Engineer: Which surface of the target, a PqqD family protein from Vagococcus, does this nanobody cover?

Target: MTTDDAQFLERVYKLSDNLHYDVAANQVTVYKSQNHWLQKLFRKLHVNIPEETKVMLDEYGSFVFQQIDGKKTVKEIGALLAQEQEEAAVHLYERLIIYLHHLETEENWLILVANPARQEHRSH

Starting nanobody: QVQLVESGGGLVQPGGSLRLSCVASGFTLDFSEVNWFRQAPGKEREFVAGVMIARNYTYYADSVKGRFTVSRDDAKNTVYLQMNSLKPEDTGVYYCKRGSLFYAQSLWGQGTQVTVSS

The two are predicted to dock like this:
């Protein structure tokens, strides 16, 4: 566990305000928009073009996603995940850090609401 | 496009060794998990071993721990499964699977046959 990893565990995230997703049978599906102005034009012309790409999360990803509430730290989410899965604890927090970092930086599904280690206001 | 190709299977005597290769193309390694599975005739596909690429963490089924080793060569975009002290119960088709951590979507290779027989 690196110093950067330990600091990451203290972060608090919330879901992006415009995130479109479903939860069915405890499985999360996130809908990524393909909202080009051209696609909106084709919809007005009643051309059948897919509007959204589906991203399905697995059991663990779905559980973690549902714990993101703007209040729990990453560490607290990890503790809940560990209670669900006996063998999940090996490298659990590192897996969680990699996942949430990806959701924040590559998917833009998360908004950072607290980062006590840096003692900064919102960086964006 | 993303593809996985396994190779290195074959016929080997009990106690022997094989090294399987899983060559990947068209995907980003830093978020991927690459896992090996095997399927014996008439049985369900079972997990064997894998690696979480970003941290190089490897993990193994109990039945192969201490005998099998996962490694990789990033320059060749390849994940290896070194299988030592092979037993007849290791016989099956071995598949590599690429997934993204905690996502449901995955990609499978076509498999390579491993037969351990005297």

Analyst: It covers a helical face bearing target Arg95, Ile98, Tyr99 and His102, and a neighbouring strand leading to Asp58. Numbering is sequential along each chain, not an antibody scheme. All structures and binding changes here are computed, with no measurement to confirm them.

Engineer: The first trial is Tyr57Asp in CDR2, where tyrosine touches target His91 and hydrogen-bonds to Glu94. Does it at least match the incumbent, our best design so far?

Analyst: No, it is predicted to fall far short. No reliable pose emerges. Aspartate probably loses the ring's packing and repels target Glu94.

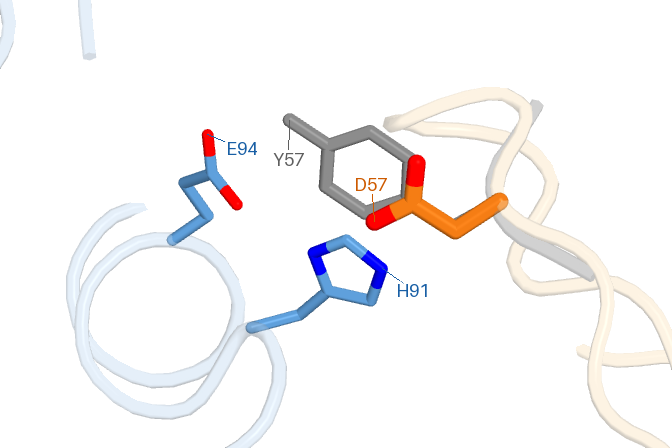
Tyr57Asp on the earlier pose near target His91 and Glu94, with the old side chain gray, the new orange and target residues blue. The close-ups each come from a single predicted structure, whose polar contacts are dashed; the text goes by what most predictions agree on, which may be fewer bonds.

Engineer: Tyr59 grazes target Arg95. Phe102, in CDR3, bonds to target Asp58's backbone and lies against Tyr60, Gly61, Leu81 and Tyr99. What do Tyr59Phe and Phe102Glu mean for engagement?

Analyst: Predicted engagement weakens. Phe59 meets target His91 and Arg95, but the pose shifts, Glu102 only brushes target Val55, and its CDR3 neighbours lose packing. Charge may suit that largely nonpolar patch poorly.

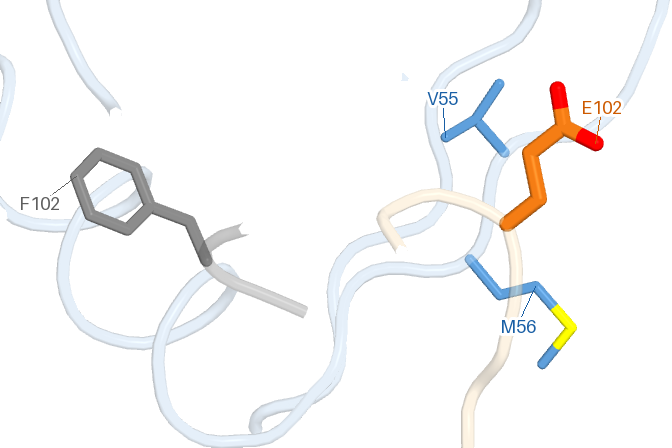
Phe102Glu near target Val55 and Met56, with the old binder laid onto the new pose.

Engineer: Leu101 touches target Arg95 and Ile98; Ala104 pairs with target Met56's backbone and touches Leu57. Which way do Leu101Arg and Ala104Thr shift affinity?

Analyst: Sharply downward, in the prediction, with no dependable pose. Arginine may repel target Arg95, though threonine could also disturb the backbone pairing.

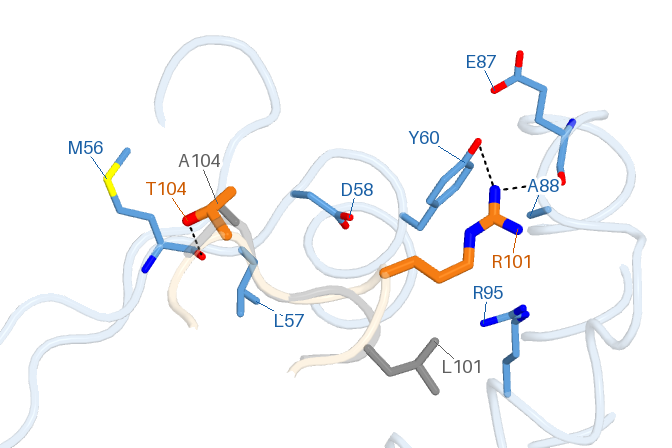
Ala104Thr and Leu101Arg with target Met56, Leu57, Asp58 and Arg95.

Engineer: Phe31His and Tyr59Val replace the CDR1 ring on target Ile98 and His102, and the light contact with Arg95. Which binds more tightly, variant or incumbent?

Analyst: The incumbent, by a wide computed margin. The variant cannot be placed reliably. Polar histidine may suit target Ile98 less well, but neither replacement is isolated.

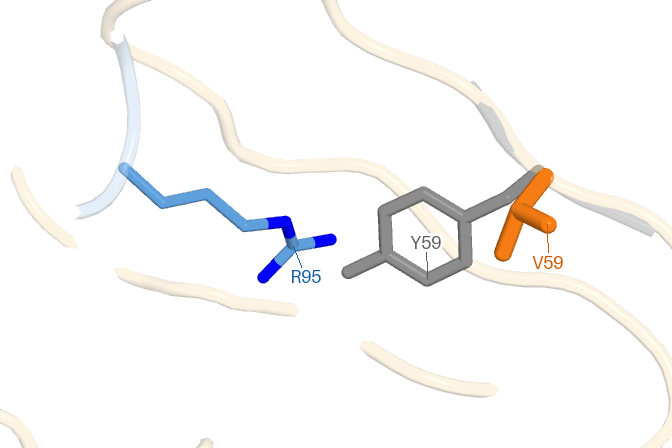
Tyr59Val on the earlier pose beside target Arg95.

Engineer: Does Phe31Tyr alone, at that contact with target Ile98 and His102, clear the incumbent's bar?

Analyst: No, it is predicted to miss badly, and its pose is uncertain. Only a hydroxyl is added, suggesting little tolerance for extra polarity or length.

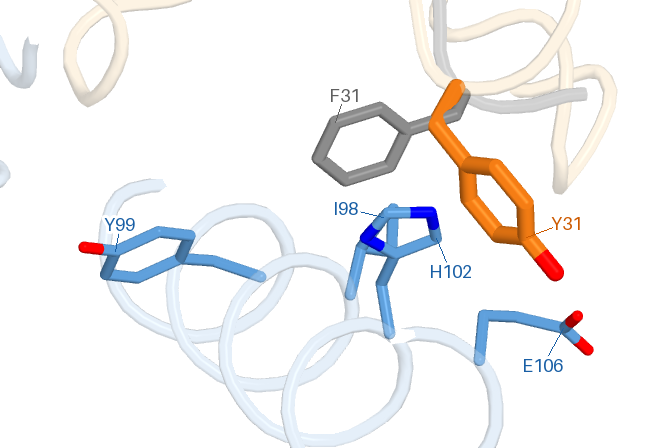
Phe31Tyr with target Ile98, Tyr99, His102 and Glu106.

Engineer: Arg55 forms a salt bridge with target Asp5 and touches Ile98, while Phe102 occupies the target's Tyr60 patch. How do Arg55Ile and Phe102Ile affect engagement?

Analyst: Much weaker engagement is expected, with no trustworthy pose. Branched isoleucine might hinder CDR3's backbone pairing, though the two effects cannot be separated.

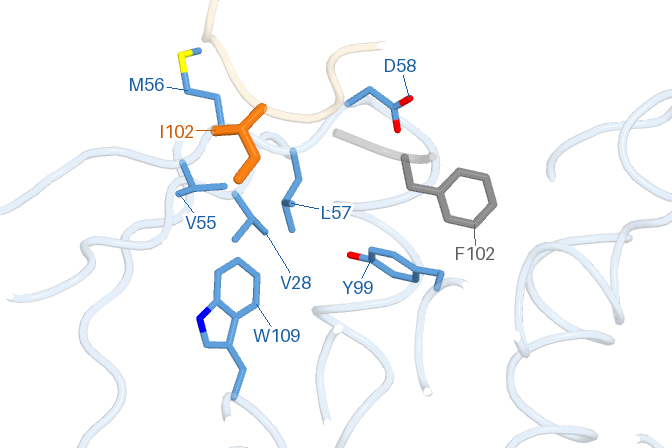
Phe102Ile on the earlier pose near target Leu57, Asp58 and Tyr99.

Engineer: Phe102Gly removes the ring from target Tyr60, Gly61, Leu81 and Tyr99 altogether. Where does affinity go?

Analyst: Upward, by prediction, making this the incumbent. Gly102 keeps the backbone pairing with target Asp58 and bonds further to it, and binder Ser100 joins in. The pose shifts: Arg55 loses its salt bridge, Phe37 reaches target Glu87, and Leu101 takes over target Tyr60 and Tyr99. Glycine's flexibility probably lets the loop resettle.

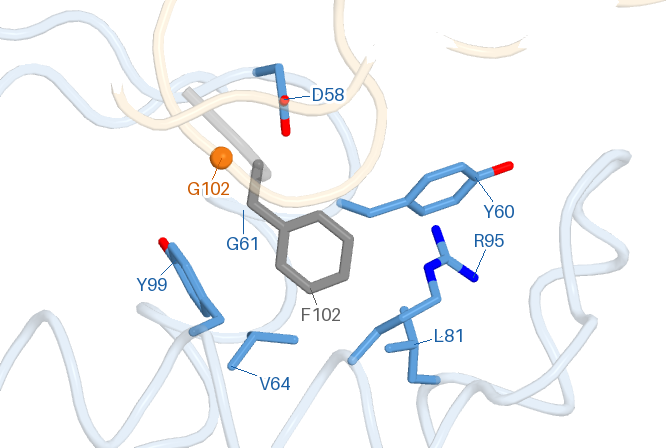
Phe102Gly with target Asp58, Tyr60, Leu81 and Tyr99.

Engineer: Leu101 now sits among target Tyr60, Arg95 and Tyr99, its backbone bonded to Asp58. Is Leu101Trp or the incumbent tighter?

Analyst: The incumbent is predicted to be far tighter. Tryptophan also reaches target Val64, Leu81 and Leu96, but loses the Asp58 bond, while binder Ser100 loses one to target Arg95. Its bulk probably displaces the loop.

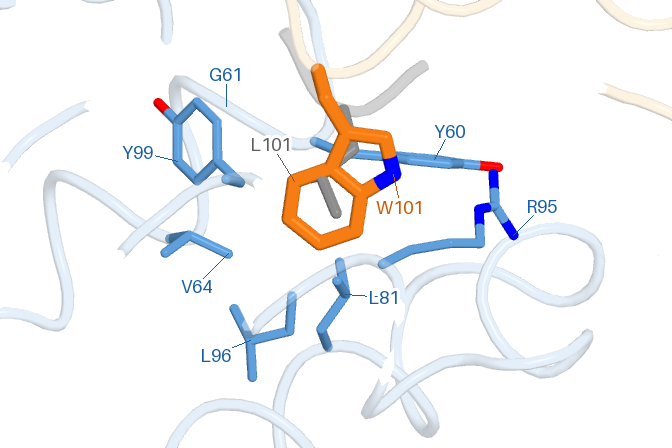
Leu101Trp among target Tyr60, Val64, Leu81, Arg95 and Tyr99.

Engineer: Gly102Pro changes the residue paired with target Asp58. Is it at least as good as the incumbent?

Analyst: No, it is modelled as far worse, without a convincing pose. Proline lacks an amide hydrogen and restricts the backbone, which likely breaks that pairing.

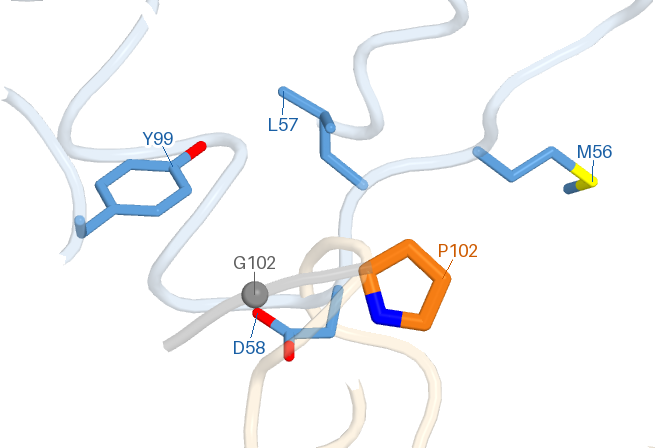
Gly102Pro on the earlier pose near target Met56, Leu57 and Asp58.

Engineer: Phe31 now touches target Tyr99 and His102, and Leu101 fills the target's Tyr60 patch. What follows for engagement from Phe31Leu with Leu101Phe?

Analyst: A large predicted loss. Leu31 retains only target His102. Phe101 adds target Leu81 and Leu96, yet Ser100 again loses its bond to target Arg95. Lost CDR1 packing or CDR3 crowding could be responsible.

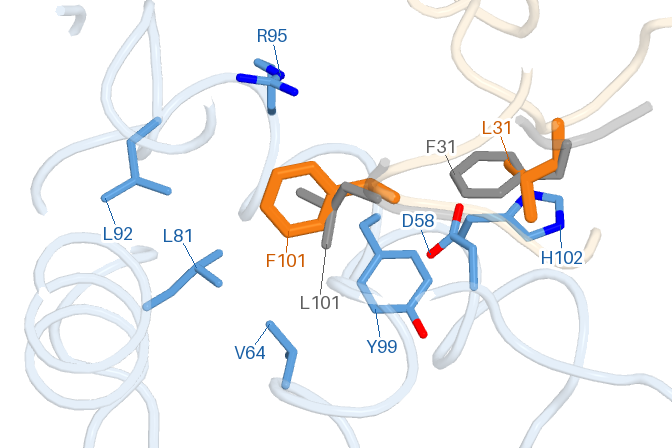
Leu101Phe and Phe31Leu with target Leu81, Arg95, Tyr99 and His102.

Engineer: Glu33Asp shortens the CDR1 side chain that forms a salt bridge with target Arg95. Which way does affinity move?

Analyst: Computed affinity drops. The bridge survives, but Asp33 lies close to target Asp58, so the like charges probably repel.

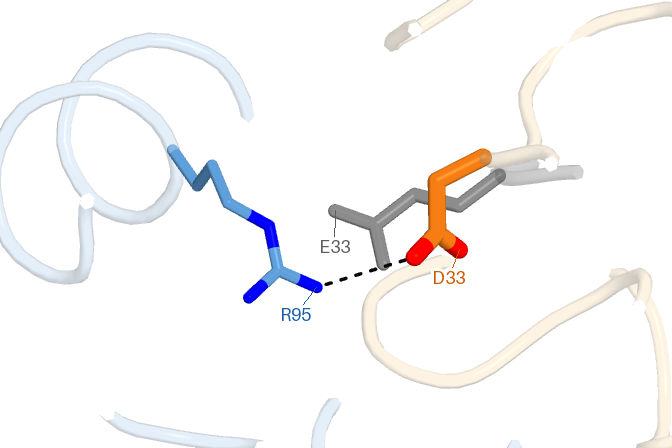
Glu33Asp beside target Arg95.

Engineer: Combine Glu33Asp with Leu101Trp, altering both that bridge and the packing on target Tyr60. Does the variant or the incumbent hold tighter?

Analyst: The incumbent, by far, according to the prediction. Tryptophan spreads across the patch again, but Asp33 loses the bridge and stays near target Asp58. Extra packing apparently cannot repay the lost polar contacts.

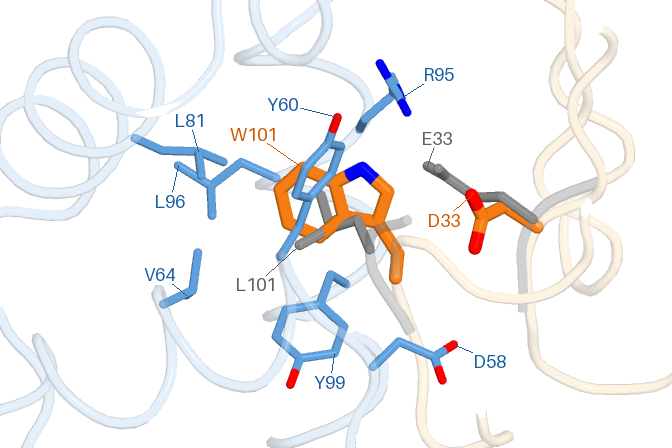
Leu101Trp and Glu33Asp with target Asp58, Tyr60 and Arg95.

Engineer: Tyr57 now bonds to target His91 and touches Glu94 and Ile98; Ser100 bonds to target Asp58, Tyr60 and Arg95. Does Tyr57Pro with Ser100Phe meet the bar?

Analyst: No, it is expected to fall short. Phe100 nestles against target Tyr60, Gln85, Leu92 and Arg95, but Pro57 hardly reaches target Ile98. Losing the tyrosine may outweigh the new packing.

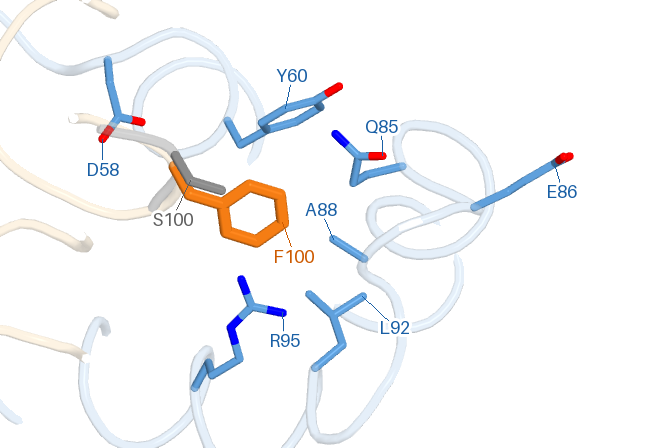
Ser100Phe with target Tyr60, Gln85, Leu92 and Arg95.

Engineer: In CDR2, Ala54 has no lasting contact and Arg55 leans on target Ile98. What do Ala54Pro and Arg55Ser do to engagement?

Analyst: Predicted engagement strengthens, and both join the incumbent. Pro54 makes no steady contact and Ser55 only skims target Ile98, so contacts do not explain the gain. Proline might stiffen the loop.

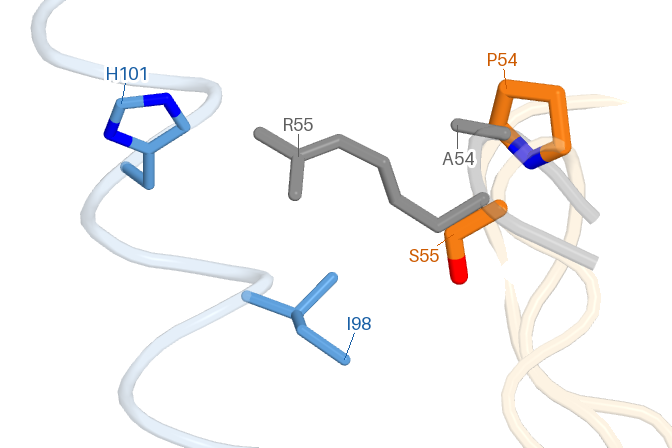
Arg55Ser and Ala54Pro near target Ile98 and His101.

Engineer: Met52, also in CDR2, rests on target Arg95 and Ile98. How does Met52Leu shift affinity?

Analyst: Steeply downward, as modelled. Leucine keeps both partners, but CDR3 loses contacts with target Gln85, Leu103 and Leu57. Branching may fit less well than flexible methionine and nudge the whole binder.

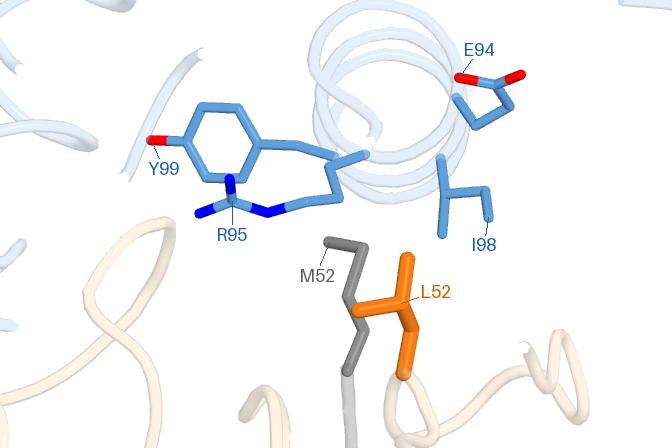
Met52Leu with target Glu94, Arg95, Ile98 and Tyr99.

Engineer: Tyr57 covers target His91, Glu94, Arg95 and Ile98. Tyr103 touches target Val55, Leu57, Leu103 and Trp109 and bonds to Glu107. Which is tighter, Tyr57Asn with Tyr103Ala or the incumbent?

Analyst: The incumbent, with a large predicted lead. The variant has no credible pose. Removing both rings probably strips too much packing, though their shares are unknown.

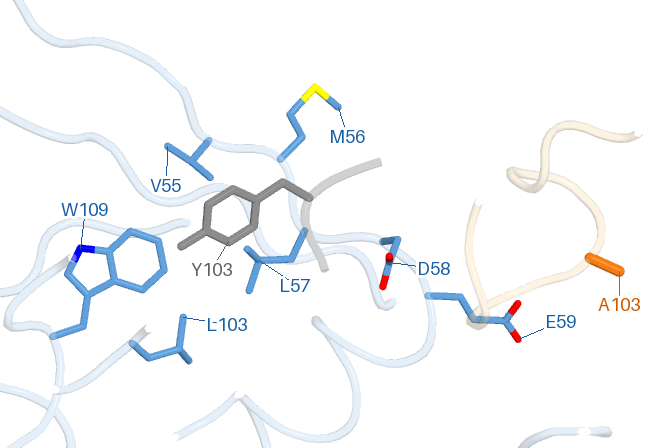
Tyr103Ala on the earlier pose near target Val55, Leu57, Leu103 and Trp109.

Engineer: Ser100 bonds to target Asp58, Tyr60, Gly61 and Gln85, while Ala104 only grazes target Met56 and Asp58. Does Ser100Arg with Ala104Asp clear the bar?

Analyst: Yes, it is predicted to surpass the incumbent, and both are kept. In a shifted pose, Arg100 hydrogen-bonds to target His102; Asp104 bonds to target Gln27, pairs with Met56's backbone and lies along Leu57 and Asp58. Together these may outweigh losses such as Tyr57's bond to target His91.

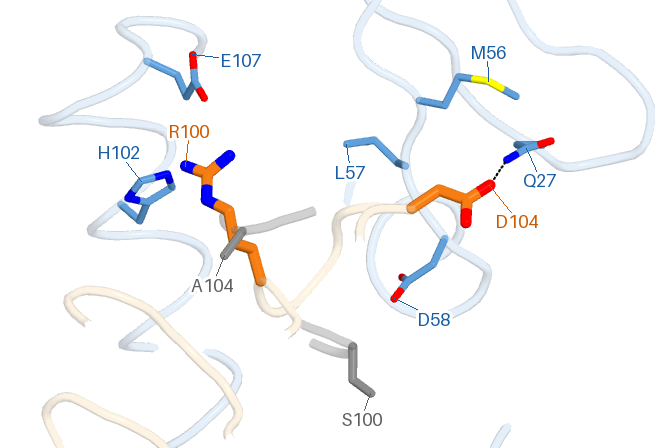
Ser100Arg and Ala104Asp near target Gln27, Met56 and His102, with the old binder laid onto the new pose.

Engineer: Which design is best overall?

Analyst: The one carrying Ala54Pro, Arg55Ser, Ser100Arg, Phe102Gly and Ala104Asp. It is predicted to bind far better than the start, with a confidently modelled interface.

Final nanobody: QVQLVESGGGLVQPGGSLRLSCVASGFTLDFSEVNWFRQAPGKEREFVAGVMIPSNYTYYADSVKGRFTVSRDDAKNTVYLQMNSLKPEDTGVYYCKRGRLGYDQSLWGQGTQVTVSS

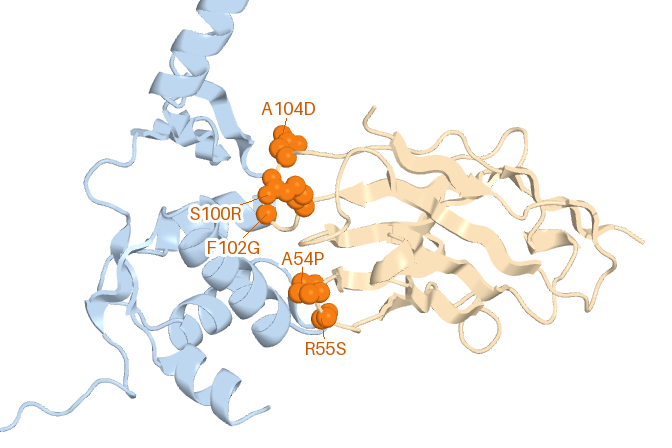
The final complex, with the target pale blue, the binder pale orange and side chains differing from the start as orange spheres.

Engineer: What does this target want from a binder?

Analyst: On the helical face, the predictions favor binder Phe31 and flexible Met52 against target Ile98, the Tyr57 ring against target His91 and Glu94, and Glu33 bridging to target Arg95. They prefer leucine to larger rings at binder position 101.

Along the strand, they favor backbone pairing from Gly102 to target Asp58 and from Asp104 to target Met56, with Tyr103 covering target Val55 and Leu57 and bonding to Glu107. Binder Arg100 with Asp104, and Pro54 with Ser55, are supported only as pairs.

They disfavor polar rings at binder position 31, a shorter acid at 33, leucine at 52, losing the ring at 57, and proline at 102. Added packing tends not to pay when it costs the loop its hydrogen bonds.